A nanobody against a glutaredoxin domain

The surface covered by this nanobody was mostly helical, with an exposed tryptophan on one stretch of helix, a lysine and a valine on another, and a little loop alongside. It belonged to a glutaredoxin domain-containing protein from Pentapetalae. Every structure and every change in binding described here was predicted, and none was measured.

The target sequence: MERISEMVSDNPVVIFSKSSCWVSHSIKSLLYGLGANLTVYDLDLITGGYEIEQALRPLGHSPTVPAVFIGGDFAGGAKEIVTLHVNGSLISKL

The starting nanobody: QVQLVESGGGLVQAGGSLRLSCAASGSTSSIVGWGWYRQAPGKQRELVAAIIRGGETNYADSVKGRFTLSRDNAKNTVYLQMNSLKPEDTAVYYCNVLAADMYWGQGTQVTVSS

Predicted structure:
Amino acid sequence: MERISEMVSDNPVVIFSKSSCWVSHSIKSLLYGLGANLTVYDLDLITGGYEIEQALRPLGHSPTVPAVFIGGDFAGGAKEIVTLHVNGSLISKL
Amino acid sequence: QVQLVESGGGLVQAGGSLRLSCAASGSTSSIVGWGWYRQAPGKQRELVAAIIRGGETNYADSVKGRFTLSRDNAKNTVYLQMNSLKPEDTAVYYCNVLAADMYWGQGTQVTVSS
């Protein structure tokens, strides 16, 4: 969690993803389309990515990636981000 | 609230073709991506192909060059064109969408005989 806190505190919008995951790509595309200043960590491509993935699991979202943080706070996984979007709440958080 | 109706499965000889369809209804404007998965007896379910709202497609290595995923946005339908079918393509094929929830179809059986 300390590493995740550092990664998300320095960047306005952070997504933890995997490089070949279409669910992650769907959420990245949504966020880019809304103009987010998005920082992407592909956990399959970075040192310690497995440990980060394990640390994300207790947040209770499914699937574990993507996981999105906005302003340093956990905003949700794939389903939660789409829900925020359709309710009109996502754009105001960015 | 997205409902999925799959069709197009069946029995086909090796080397043949099938086209699977997945039609979505309900809150379809919320769909951000579509996936096709398959599960063969005794194996884990695996991704076959996916297309996201922006049009990017992704294919499993085992089907590249043989399968083509396309989308008809007016009909809220995706198609999986399966060419040069092999016995190892035999599986139940499932449509999946990402919207406010993950929605799955009931599955359609594809059987490829030698």
């Amino acid at each position: 969690m300390e590493r995740i806190s550092e990664m998300v505190s320095d960047n306005p919008v952070v997504i933890f993803s995997k490089s070949s995951c279409w669910v992650s790509h769907s959420i990245k595309s949504l966020l880019y389309g809304l103009g987010a200043n998005l920082t992407v960590y592909d956990l399959d491509l970075i040192t310690g990515g497995y440990e980060i993935e394990q640390a994300l699991r207790p947040l209770g979202h499914s699937p574990t990636v993507p996981a999105v943080f906005i302003g340093g706070d956990f905003a949700g996984g794939a389903k939660e981000i789409v829900t925020l979007h359709v309710n009109g709440s996502l754009i105001s958080k960015l | 609230q997205v409902q999925l109706v799959e069709s197009g499965g069946g029995l086909v000889q090796a080397g043949g073709s099938l086209r699977l369809s997945c039609a979505a209804s309900g809150s379809t404007s919320s769909i951000v991506g579509w996936g096709w998965y398959r599960q063969a007896p005794g194996k884990q379910r695996e991704l076959v192909a996916a297309i996201i709202r922006g049009g990017e497609t992704n294919y499993a290595d085992s089907v590249k060059g043989r399968f083509t995923l396309s989308r008809d946005n007016a009909k809220n339908t995706v198609y999986l064109q399966m060419n040069s079918l092999k016995p190892e393509d035999t599986a139940v094929y499932y449509c999946n969408v990402l919207a406010a929830d993950m929605y799955w179809g009931q599955g359609t059986q594809v059987t490829v005989s030698s």

Residues are numbered sequentially along each chain, without an antibody scheme. At the start, the binder's Y37, L47, A50, L98 and M102 surrounded target W22. Binder V32 in CDR1 and I52 in CDR2 met target S26, while D101 in CDR3 formed a salt bridge with target K79. Each mutant was made from the best design so far, the working design, and compared with it.

The first mutant carried R53→I in CDR2, and computed binding went down. The arginine had only grazed target H85, and the isoleucine only grazed target S29. Elsewhere, binder V32 lost its backbone hydrogen bond and packing with target S26, so the cost may have been indirect.

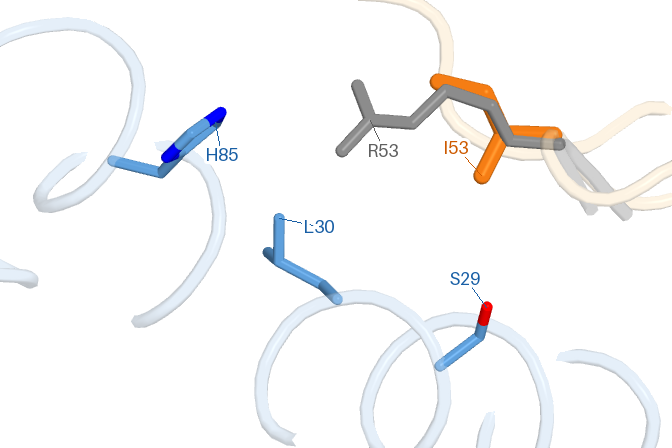
R53→I, with the old side chain in gray, the new one in orange, and target S29, L30 and H85 in blue. Here and below, any dashes link polar atoms that lie close in one sampled model; the text counts only contacts that most of the models share.

With V32→Y in CDR1, computed binding went down sharply. The tyrosine kept contact with target V82, reached target L30 and hydrogen-bonded to target H85. But the contacts with target S26 disappeared, and binder L98 let go of target I27. The ring's new contacts apparently could not replace the valine's close fit.

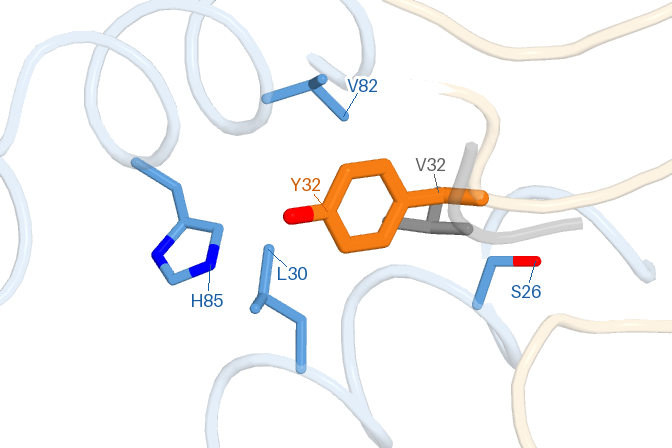
V32→Y beside target S26, L30, V82 and H85.

G54→Y in CDR2 sent computed binding far down. The glycine had lain just within reach of target S29, and the mutant could not be placed reliably, leaving no contacts to explain the result.

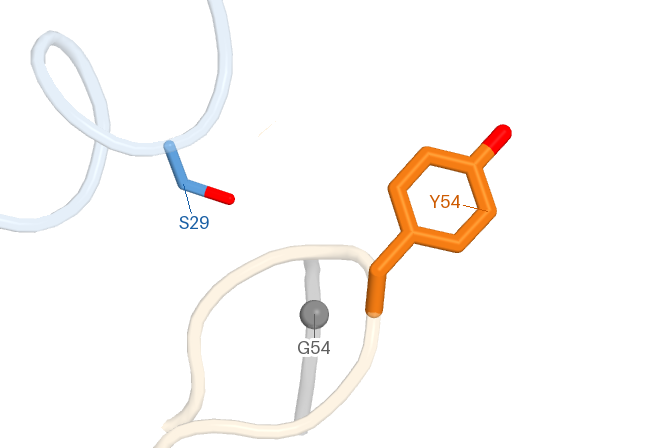
G54→Y with target S29.

The next mutant paired G54→S with A100→E in CDR3, and computed binding went up. The serine, like the glycine, only brushed target S29. The alanine's backbone had hydrogen-bonded to target T83, whereas the glutamate here made glancing contact with target K79, V82 and T83. A negative charge near that lysine might have helped, but neither mutation was tested alone. Both entered the working design.

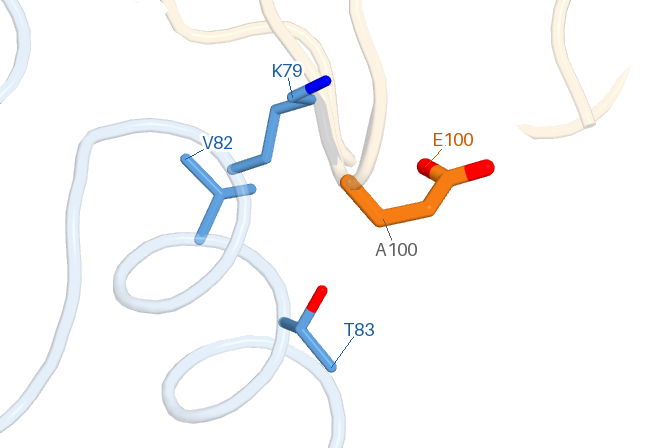
A100→E with target K79, V82 and T83.

M102→F followed in CDR3, and computed binding went up. In the working design the methionine had rested against target K79. The phenylalanine kept that contact and added target V23 and P63, suggesting that a broad, rigid ring covered this nonpolar patch better. The mutation was carried forward.

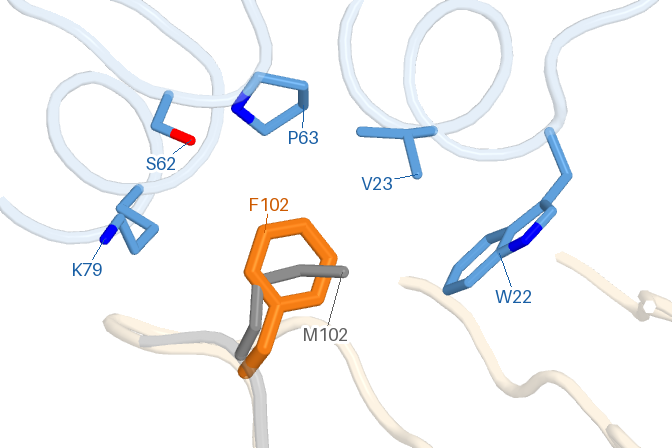
M102→F among target W22, V23, S62, P63 and K79.

Next door, D101→H took computed binding down a long way. The aspartate had lain against target K79 and paired with its positive charge. Histidine, usually neutral, hardly met the lysine, and the missing salt bridge was the likely cost.

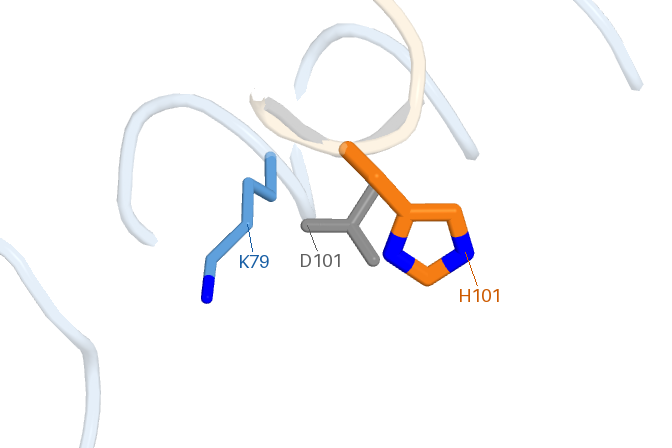
D101→H with target K79.

When S30→G in CDR1 was combined with L98→W in CDR3, computed binding went down steeply. Binder S30 had only skimmed target V82 and V86, while L98 had nestled among target W22, A78 and V82. The mutant had no dependable bound arrangement. Tryptophan may have been too large for that space, though its effect could not be separated from the glycine's.

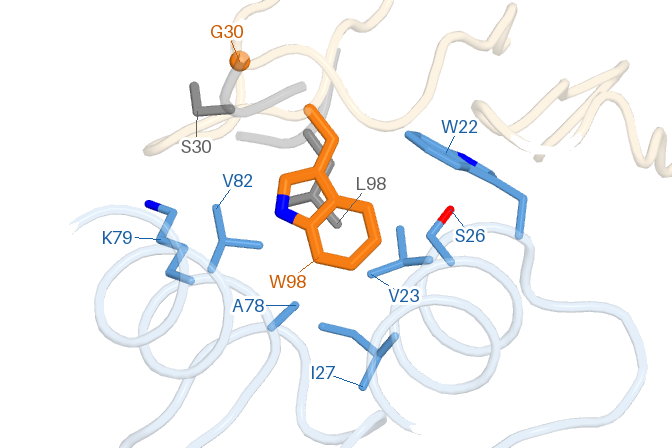
L98→W and S30→G, with target residues including W22, I27, A78 and V82.

I52→S together with D101→S also drove computed binding far down. The isoleucine had leaned on target H25 and S26, and its replacement kept only a trace of the S26 contact. The salt bridge to target K79 vanished, the binder shifted, and its V32 no longer pressed against target S26. Either mutation could have contributed.

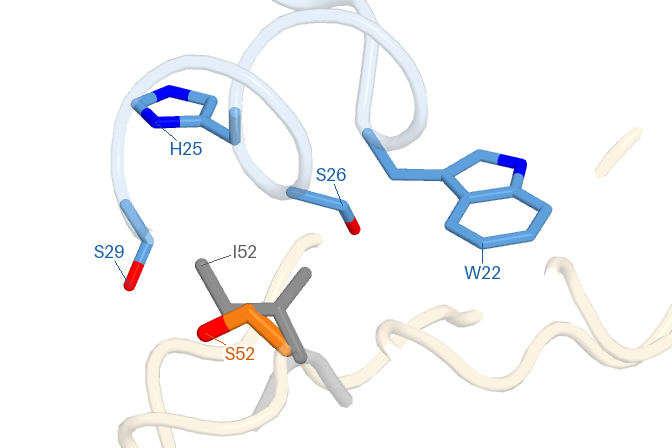
I52→S with target W22, H25, S26 and S29.

For V32→P, computed binding went down heavily. The valine had touched target S26 and V82 and made a backbone hydrogen bond to the serine. Proline lacks an amide hydrogen and constrains the backbone, which might have disturbed that fit, but the mutant's placement was too uncertain to tell.

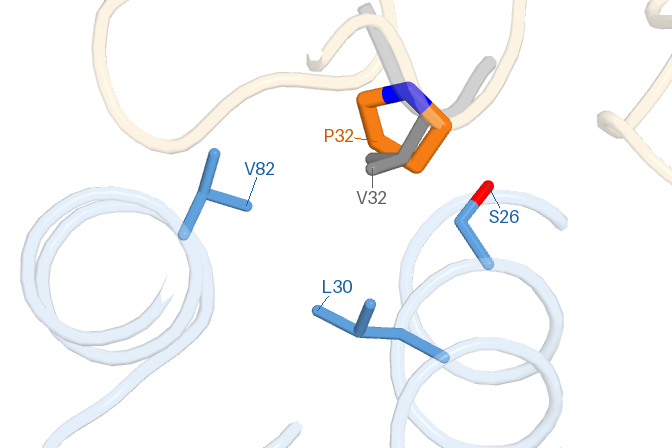
V32→P laid onto the earlier design's pose, with target S26, L30 and V82.

Another mutant joined E56→D in CDR2 to D101→E, and computed binding went down by a wide margin. Binder E56 had lain against target H25 and hydrogen-bonded to it, whereas the shorter aspartate found no lasting contact. Binder E101 kept the salt bridge to target K79 but lost the close packing. Both charges were preserved, so side-chain length seemed to matter at one or both positions.

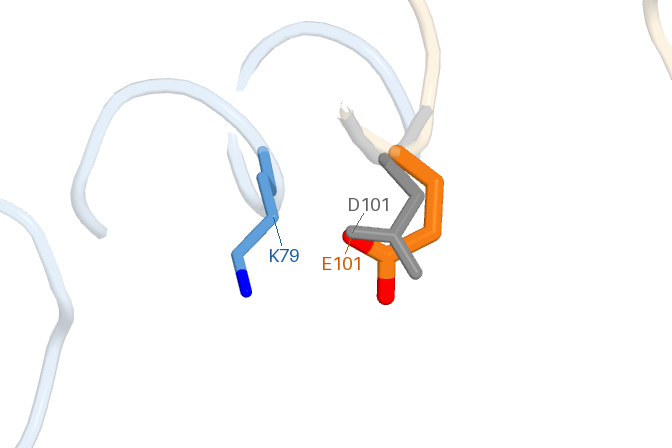
D101→E with target K79.

D101→S was then tried alone, and computed binding went far down. The serine scarcely reached target K79. Binder V32 also lost its hold on target S26, and binder E56 its hydrogen bond to target H25. This mutation was therefore enough for a large loss, perhaps because the salt bridge steadied the wider interface.

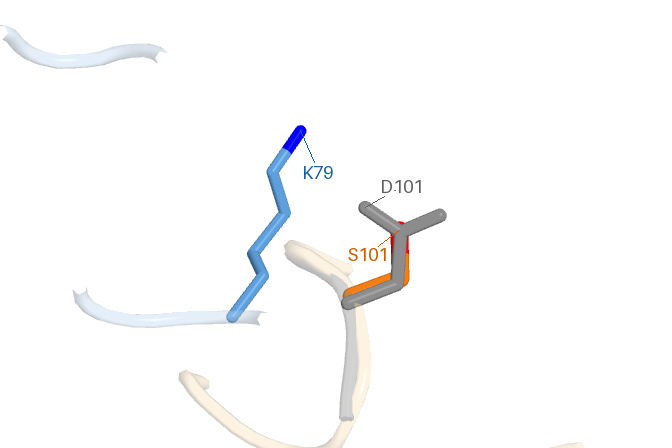
D101→S with target K79.

With S54→Y, computed binding went down markedly. The tyrosine made fuller contact with target S29 than the serine had, and binder L98 gained target I27, but binder E56 lost its hydrogen bond to target H25. Tyrosine had now fared badly here in two backgrounds, suggesting that this part of CDR2 suited a small residue.

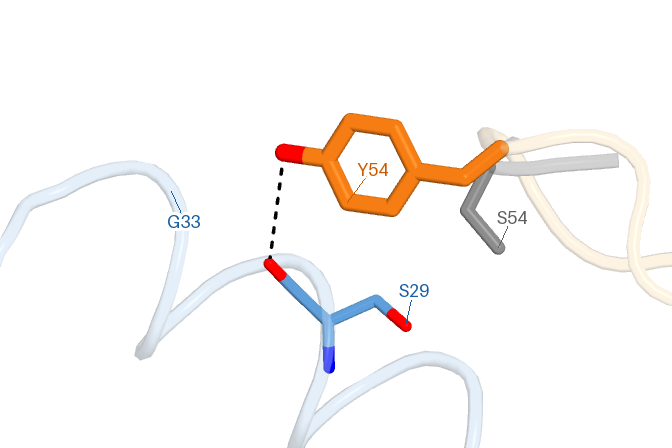
S54→Y with target S29 and G33.

Combining S30→G with F102→L brought computed binding down sharply. Binder position 30 stayed at the fringe of target V82 and V86. The leucine held on to target P63 and K79 but missed V23, and binder V32 lost its contacts with target S26. Losing the ring was a plausible cause, although S30→G was never tested alone.

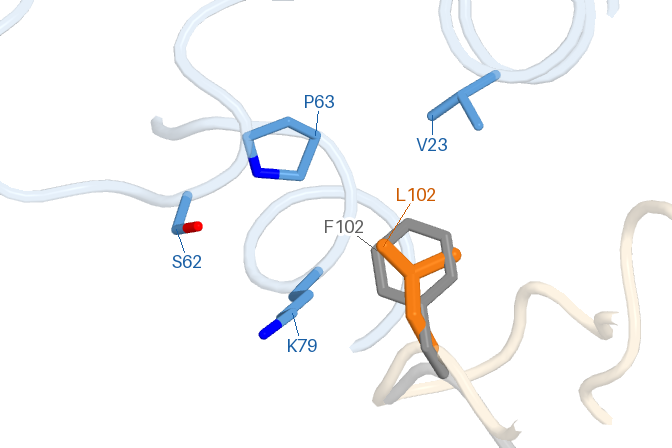
F102→L with target V23, S62, P63 and K79.

N58→D in CDR2 left computed binding about level. The asparagine had hydrogen-bonded to the backbone of target S20 at the start, but in the working design it only brushed that residue, as did the aspartate. So loose a contact probably made the added charge unimportant. The working design kept N58.

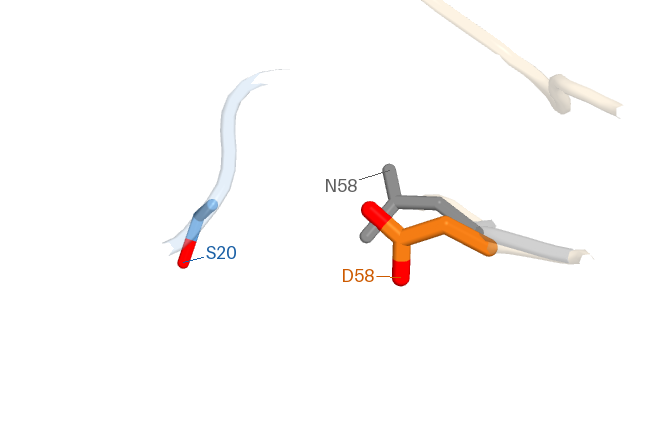
N58→D with target S20.

After D101→Y, computed binding went down a great deal. No trustworthy arrangement emerged for the complex, but tyrosine lacks the negative charge that had paired with target K79, in line with the histidine and serine results.

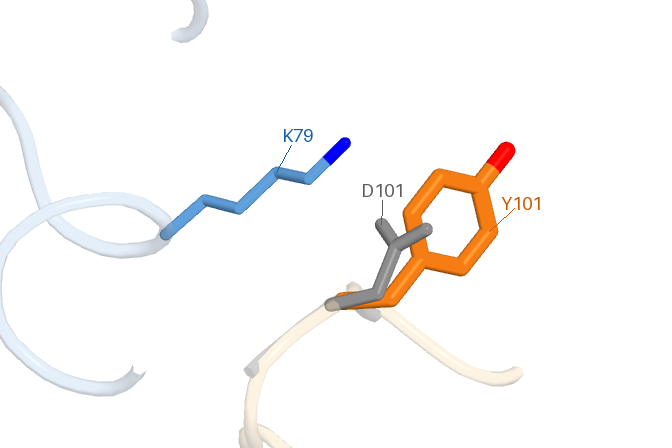
D101→Y with target K79.

Making E100→Q and D101→Y together likewise sent computed binding far down. In the working design, binder E100 was now modelled with a backbone hydrogen bond to target T83, beside the salt bridge. The mutant could not be positioned with any certainty. Since D101→Y alone had already caused a large loss, this said little about the glutamine.

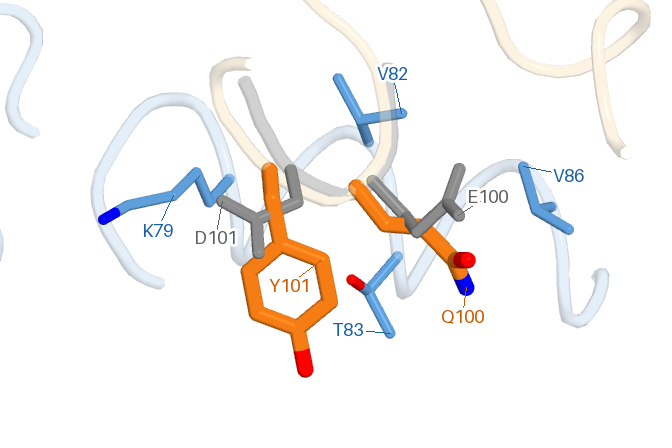
E100→Q and D101→Y with target K79, V82, T83 and V86.

With N96→K at the base of CDR3, computed binding went up. The asparagine had hardly reached target W22, whereas the lysine lay against it, and binder L98 gained contact with target I27. Lysine's long hydrocarbon stem probably suited the indole ring, and its charge may have added a cation–π attraction. The mutation was kept.

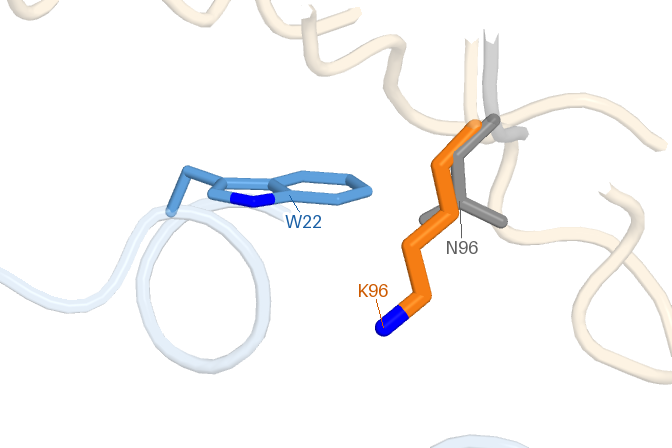
N96→K with target W22.

That mutant was the best design overall. It carried G54→S, N96→K, A100→E and M102→F, its interface was confidently predicted, and its computed binding stood far above that of the start.

Its sequence: QVQLVESGGGLVQAGGSLRLSCAASGSTSSIVGWGWYRQAPGKQRELVAAIIRSGETNYADSVKGRFTLSRDNAKNTVYLQMNSLKPEDTAVYYCKVLAEDFYWGQGTQVTVSS

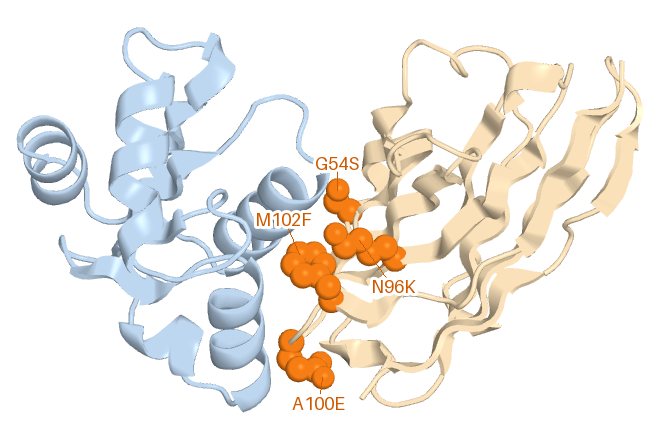
The whole final complex, with the target in pale blue, the binder in pale orange, and side chains that differ from the start as orange spheres.

So what did this target want from a binder? The predictions favored enclosing target W22, with nonpolar side chains at binder L47, A50 and L98, a hydrogen bond from Y37 and the long reach of K96. At target K79 they favored the short, acidic binder D101, with the aromatic F102 beside it extending to target V23 and P63. Along target H25 and S26, the preferred binder had a compact V32 with its backbone hydrogen bond, a hydrophobic I52 and an E56 long enough to reach the histidine, although the last two were changed only in double mutants. Binder S54 and E100, whose backbone met target T83, were supported only as a pair.

The predictions argued against removing the charge at binder position 101, and against tyrosine or proline at 32, isoleucine at 53, tyrosine at 54 and, less certainly, tryptophan at 98. They favored a larger side chain where it added contact while leaving the existing hydrogen bonds and salt bridge in place.